# Side-chain edits in a minibinder against an ArsR/SmtB family transcription factor

A surface that mixes apolar and charged side chains asks two things of a binder: to cover the hydrocarbon closely, and to leave the charges either paired or in water. This is the problem posed by a largely helical site on a metalloregulator ArsR/SmtB family transcription factor from Pseudomonadota. All structures and binding changes described here are computed, and none has been measured in the laboratory.

Target sequence: MDRVVFFKCLADATRLRILNLLLCKGELCVCDLMTATQESQPKISRHLALLRTHQILLDERRGQWVYYRLNPDLPPWAELILAQLKPSQDALSTDDLARLDNTCSVNC

Starting minibinder, 66 residues: SEGFQLFLRLIVAAANAGDEEAYLEHRRDFKLFLNYRSEFPDEVFKIFEEMLEEMDKQFGPLHHNQ

Predicted complex (target, then binder):
């Protein structure tokens, strides 16, 4: 994976929120991500498509739903960067997780 | 990590726009930030330096005689 392409994929506030949510939860659907971030479906889907195209995320269909997760085959250097960028206790990360935990585990 | 994410977004935005003056300013500020406030392991700094070297190439060799 090209390092510049990887960092360009990380250089967006919404994409970083998506990645943090997936780091915390393992896998989520579009509905979960919309609820957590309060962003529109077209915006979330566009960011997910970008991250999938560059192999940062994998998708899986389970019935009528598509679930996303971090690619387990990412190079060790990319995994190290994601671990360093994970905001453990910042206000945005905490708010996103709280919205998700309160409302949306079953509606995807 | 918020400061780091801001510098990353600024430097990438300047590079995507082809704005060499903004890119060089943000590149300098990012390197200063890494030296003073970063808690990253040495491998992470090396990864960032390699990324910057690759991004520098889009402005051509004549623009990077610093």
């Amino acid at each position: 994976m090209d390092r510049v392409v990887f960092f360009k994929c990380l250089a967006d506030a919404t994409r970083l929120r998506i990645l943090n949510l997936l780091l915390c939860k393992g896998e989520l659907c579009v509905c979960d991500l919309m609820t957590a971030t309060q962003e529109s479906q077209p915006k979330i889907s566009r960011h997910l498509a970008l991250l999938r195209t560059h192999q940062i995320l994998l998708d899986e269909r389970r019935g009528q739903w598509v679930y996303y997760r971090l690619n387990p085959d990412l190079p060790p250097w990319a995994e190290l960067i994601l671990a360093q960028l994970k905001p453990s206790q910042d206000a945005l990360s905490t708010d996103d997780l709280a919205r998700l935990d309160n409302t949306c585990s079953v509606n995807c | 990590s918020e400061g780091f994410q801001l510098f990353l977004r600024l430097i990438v935005a300047a590079a995507n726009a082809g704005d060499e003056e903004a890119y060089l300013e943000h590149r300098r500020d990012f390197k200063l930030f890494l030296n003073y406030r970063s808690e990253f392991p040495d491998e992470v700094f090396k990864i960032f330096e390699e990324m910057l070297e690759e991004m520098d190439k889009q402005f051509g060799p004549l623009h990077h005689n610093q």

The starting design meets the target mainly through its first and third helices. Each mutant is compared with the template, meaning the best design up to that point.

## p.Leu8Trp/p.Phe48Glu/p.Glu50Gln/p.Glu54Met

Here p.Leu8Trp/p.Phe48Glu/p.Glu50Gln/p.Glu54Met is examined, and predicted binding is diminished. In the template, binder Leu8 touches target Phe7 and Ala11, binder Phe48 covers target Phe7 and Ile81, binder Glu50 forms a salt bridge with target Arg3, and binder Glu54 meets target Val4. The mutant cannot be placed reliably. Putting a charge against apolar residues and removing an ion pair are both plausible costs, but the four edits cannot be separated.

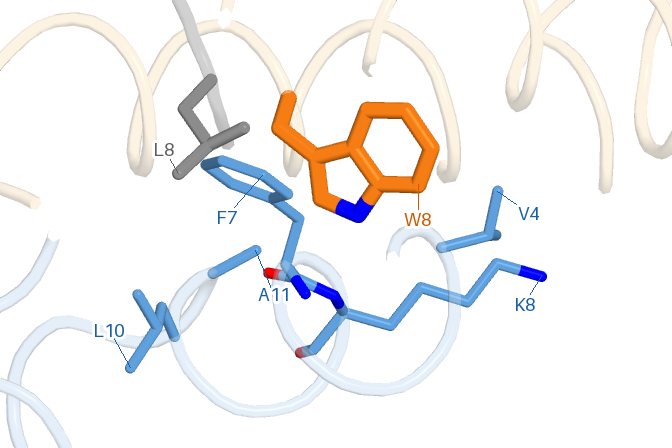
The p.Leu8Trp edit overlaid on the template pose near target Phe7, Lys8 and Ala11, with the old side chain gray, the new one orange and target residues blue. In every panel, a dashed line is a polar contact in that particular model; the text follows the consensus of the predictions, so the two can differ.

## p.Glu43Asn

It would seem that p.Glu43Asn leaves predicted affinity lower. Binder Glu43, in the third helix, rests against target Leu80, whereas the mutant has no dependable bound position. Asparagine offers less hydrocarbon to a leucine and is less suited to a helix, either of which may matter.

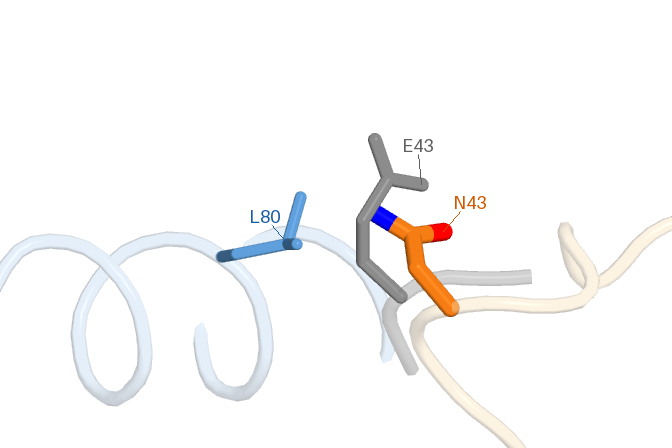
The p.Glu43Asn edit overlaid on the template pose beside target Leu80.

## p.Val12Glu

The p.Val12Glu mutant is predicted to bind less strongly. Binder Val12, in the first helix, lies against target Lys8 and Ala11. Glutamate could in principle pair with the lysine, but no convincing complex emerges, so the loss of an apolar contact may outweigh any attraction.

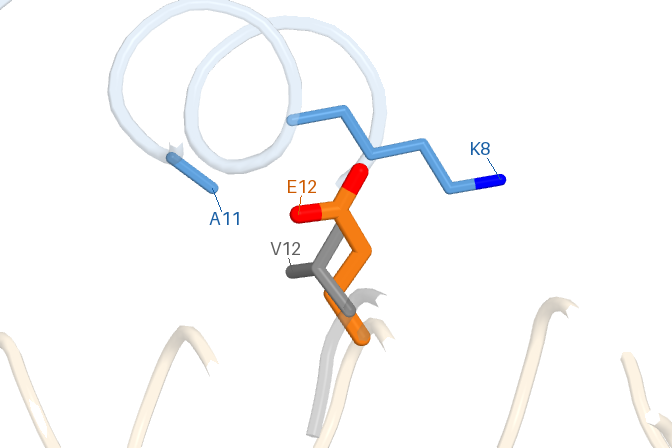
The p.Val12Glu edit with target Lys8 and Ala11.

## p.Glu43Asp

Checked in silico, p.Glu43Asp looks like a step down in binding. Aspartate keeps the charge of binder Glu43 but shortens the side chain that meets target Leu80, and the pose becomes uncertain. Since asparagine also fares worse, a short polar side chain seems the likelier difficulty than charge itself.

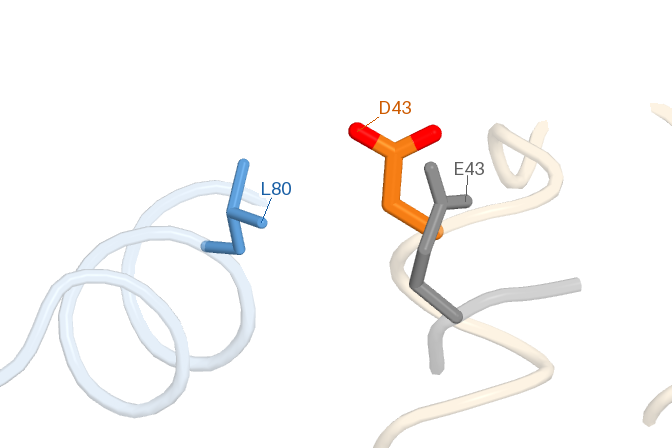
The p.Glu43Asp edit beside target Leu80.

## p.Phe4His/p.Asn16Gln/p.Glu43Ala/p.Phe48Ile

Here p.Phe4His/p.Asn16Gln/p.Glu43Ala/p.Phe48Ile is examined, and modelled binding is enhanced. Binder His4 reaches target Ser88, where phenylalanine had no lasting contact. Binder Gln16 lacks the hydrogen bond that asparagine made to target Lys8, while binder Ala43 and Ile48 only graze target Leu80 and Phe7, respectively.

The binder also shifts on the site. In its first helix, Phe7 now meets target Ile81 and Gln84, and Ile11 meets target Phe7. Meanwhile, binder Gln5, Leu8 and Val12 lose contact with target Leu16, Phe7 and Lys8, respectively. The new register may explain the gain, though no single edit can be credited. This mutant becomes the template.

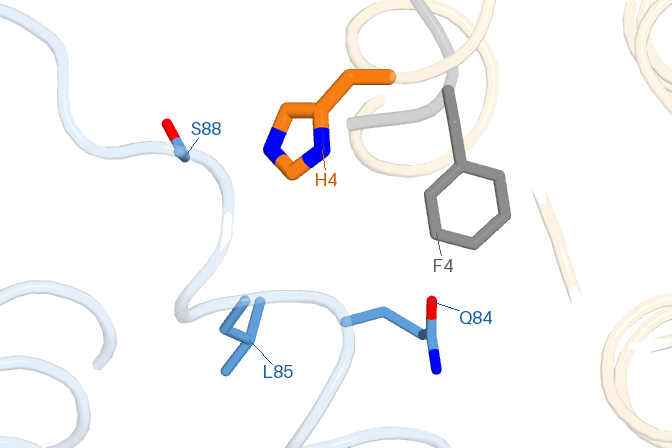
The p.Phe4His edit near target Gln84, Leu85 and Ser88, with the previous binder overlaid on the new pose.

## p.Ala43Asn

It would seem that p.Ala43Asn leaves computed affinity much lower. Binder Ala43 makes only a glancing contact with target Leu80, and the mutant finds no settled pose. So small a contact hardly explains the loss. As before, a short polar residue may disturb the helix or sit poorly beside the leucine.

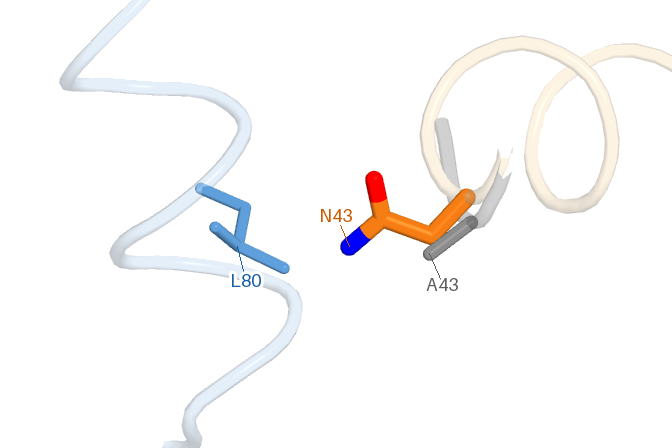
The p.Ala43Asn edit beside target Leu80.

## p.Phe40Trp

The p.Phe40Trp mutant is expected to bind far less strongly. Binder Phe40 lies against target Gln84 from a loop ahead of the third helix. With tryptophan the complex is no longer well defined, perhaps because the larger indole, with its polar NH, does not fit where the phenyl ring does.

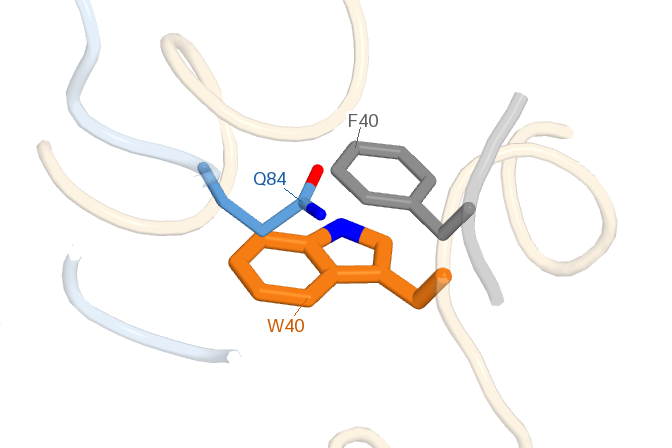
The p.Phe40Trp edit beside target Gln84.

## p.Ala15Arg

Checked in silico, p.Ala15Arg looks like a large loss of binding. Binder Ala15, in the first helix, just brushes target Lys8 and Ala11, and the mutant has no reliable placement. Arginine presumably crowds this close approach and brings a positive charge near the lysine.

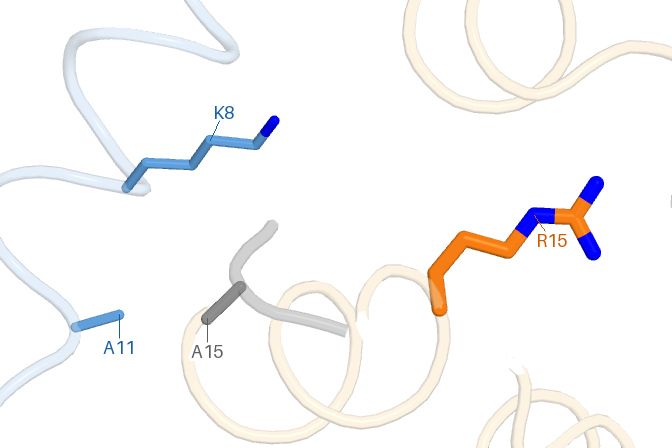
The p.Ala15Arg edit overlaid on the template pose near target Lys8 and Ala11.

## p.Ile47Tyr

Here p.Ile47Tyr is examined, and predicted binding is greatly diminished. From the third helix, binder Ile47 contacts target Phe7, Trp77 and Ile81 together. Tyrosine yields no credible pose, which suggests that this apolar cluster suits a compact aliphatic group better than a long ring tipped with a hydroxyl.

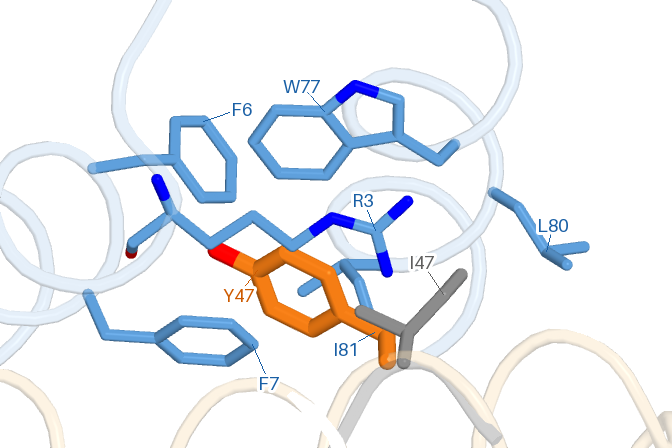
The p.Ile47Tyr edit overlaid on the template pose among target residues including Phe7, Trp77 and Ile81.

## p.Ile11Leu/p.Ala14Asp/p.Phe40Glu/p.Ile47Lys

It would seem that p.Ile11Leu/p.Ala14Asp/p.Phe40Glu/p.Ile47Lys leaves predicted affinity much lower. In the template, binder Ile11 touches target Phe7 and Leu10, and binder Ala14 touches target Phe7 and Lys8. Binder Phe40 and Ile47 make the contacts just described. The mutant, whose position is unresolved, puts charges at three apolar contact positions. Removing them from water could be costly, although the individual contributions are unknown.

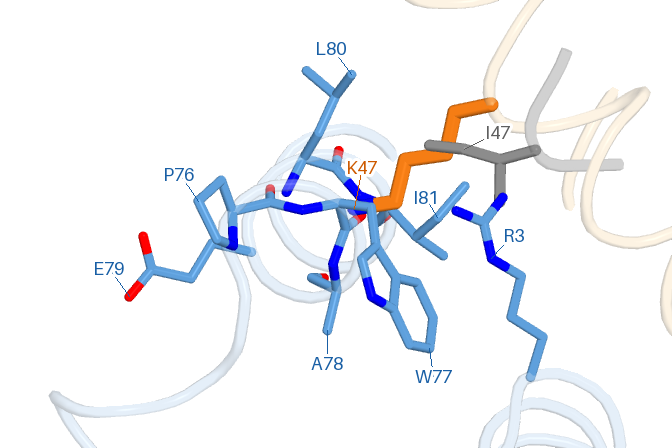
The p.Ile47Lys edit overlaid on the template pose near target Trp77, Leu80 and Ile81.

## p.Phe7Gln/p.Ala14Phe/p.Lys46Leu/p.Glu50Phe

The p.Phe7Gln/p.Ala14Phe/p.Lys46Leu/p.Glu50Phe mutant is predicted to bind far less strongly. It gives up the ring of binder Phe7, which lies on target Ile81 and Gln84, and the charge of binder Glu50, which pairs with target Arg3. It also enlarges binder Ala14 beside target Phe7 and Lys8, while binder Lys46 has no persistent contact to lose. No dependable complex results, and several of these edits could be responsible.

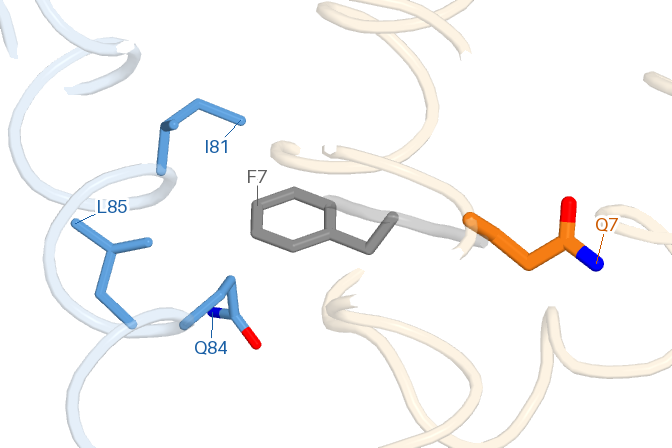
The p.Phe7Gln edit overlaid on the template pose near target Ile81, Gln84 and Leu85.

## p.Ile48Phe

Checked in silico, p.Ile48Phe looks like a step up in binding. Where binder Ile48 only skims target Phe7, the restored phenylalanine covers both Phe7 and Ile81, probably because its broader ring spans the two. Binder Ala15 settles against target Phe7 and Lys8, and binder Ala17 against target Val4. Binder His4, Ala14 and Glu54 release target Ser88, Lys8 and Val4, respectively. The edit is carried into the template.

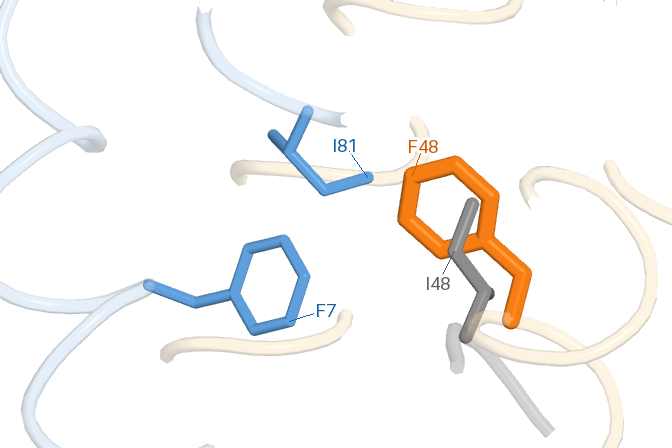
The p.Ile48Phe edit with target Phe7 and Ile81.

## p.Gln16Asn

Here p.Gln16Asn is examined, and computed binding is enhanced. Neither residue at this binder loop position keeps a contact with the target, so the effect appears indirect. Elsewhere, binder His4 gains contact with target Leu85, and the backbone of binder Ala15 forms a hydrogen bond to target Lys8. Asparagine readily adopts turn conformations and may help position the neighboring backbone. This mutant is the new template.

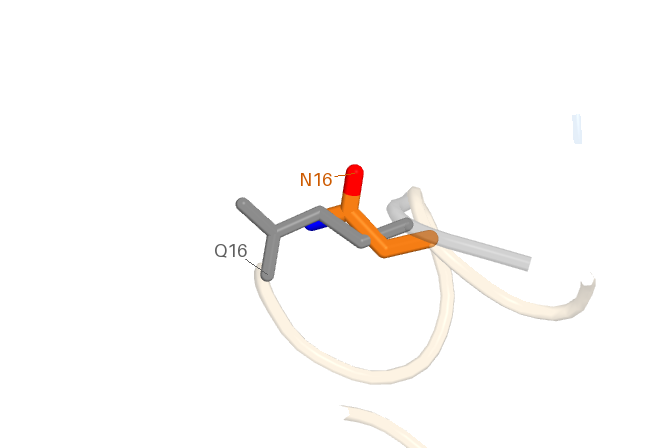
The p.Gln16Asn edit, with no target residue close enough to be drawn.

## p.Phe7Tyr

It would seem that p.Phe7Tyr leaves modelled affinity much lower. Binder Phe7 now nestles against target Ile81, Gln84 and Leu85, and adding one hydroxyl is enough to make the pose uncertain. The ring probably occupies a largely apolar space with little room or hydrogen bonding available for a polar group.

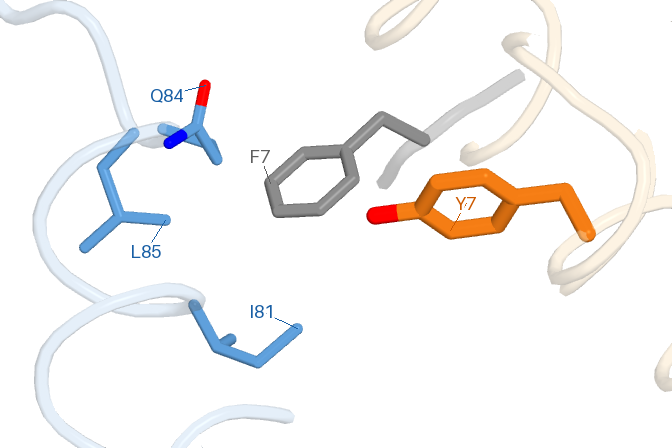
The p.Phe7Tyr edit overlaid on the template pose near target Ile81, Gln84 and Leu85.

## p.Phe40Tyr

The p.Phe40Tyr mutant is expected to bind far less strongly. Binder Phe40 still lies on target Gln84, and although a hydroxyl could hydrogen bond to glutamine, no well-defined complex appears. Together with the tryptophan result, this suggests a need for an unsubstituted phenyl ring, whether for the contact or for the binder's own fold.

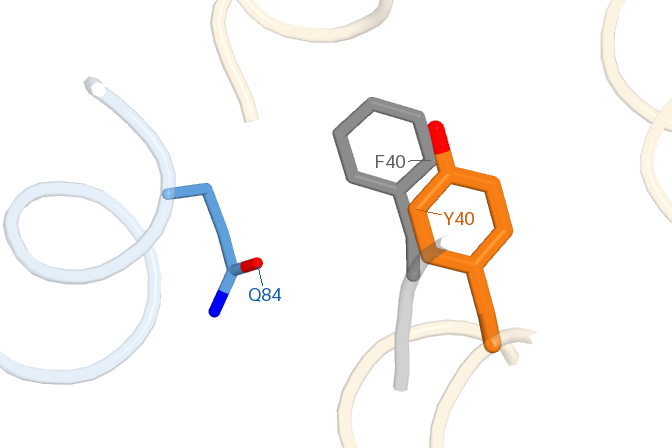
The p.Phe40Tyr edit overlaid on the template pose beside target Gln84.

## p.Ala14Phe

Checked in silico, p.Ala14Phe looks like a step down in binding. Both alanine and phenylalanine at this first-helix position touch target Phe7. However, binder His4 loses target Leu85, and the backbone hydrogen bond from binder Ala15 to target Lys8 disappears. The added bulk may nudge the helix away from those contacts, and the template is retained.

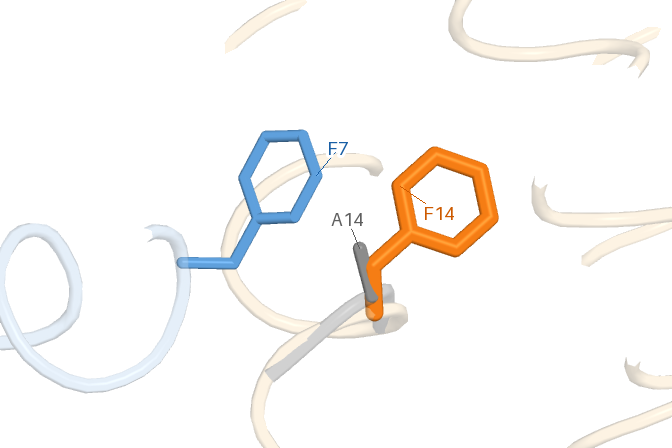
The p.Ala14Phe edit beside target Phe7.

## The net edits: p.Phe4His/p.Glu43Ala

The best design overall is the template obtained with p.Gln16Asn: SEGHQLFLRLIVAAANAGDEEAYLEHRRDFKLFLNYRSEFPDAVFKIFEEMLEEMDKQFGPLHHNQ

Its interface is modelled with confidence, and its predicted binding is far better than that of the starting design. Because binder Asn16 and Phe48 are both restored, it differs from the start only by His4 and Ala43. Neither edit is tested alone against the start, so the gain belongs to the pair.

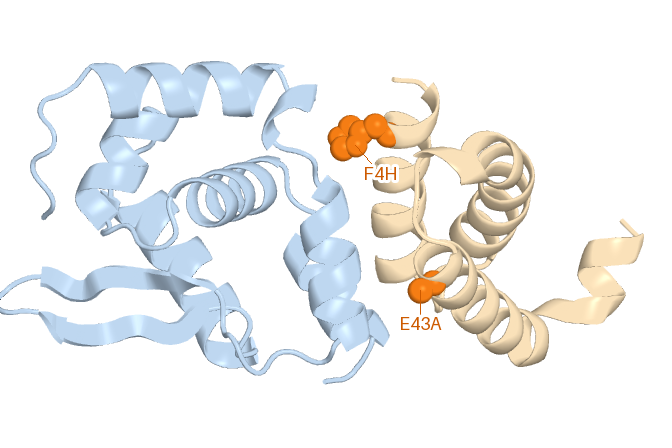
The whole final complex, with the target pale blue, the binder pale orange and the side chains that differ from the start shown as orange spheres.

## What the target asks of a binder

The predictions favor close apolar coverage of target Phe7, Trp77, Leu80, Ile81 and Leu85, along with Gln84. Binder Phe7, Phe40, Ile47 and Phe48 carry much of this interface, supported by Ile11, Pro41, Val44 and Met51. Phenylalanine is preferred at binder positions 7, 40 and 48, a compact aliphatic residue at 47, and alanine at 14 and 15, where the first helix approaches target Phe7 and Lys8.

The favored design also has polar contacts: binder Glu50 pairs with target Arg3, binder His4 hydrogen bonds to the backbone of target Leu85, and the backbone of binder Ala15 bonds to target Lys8. It combines these with alanine at binder position 43 and asparagine in the loop at 16.

On the binder, the predictions argue against tyrosine at 7, 40 or 47, tryptophan at 40, bulky residues at 14 or 15, and short polar residues at 43. New charges at apolar contact positions also fare poorly, although much of that evidence comes from combined edits.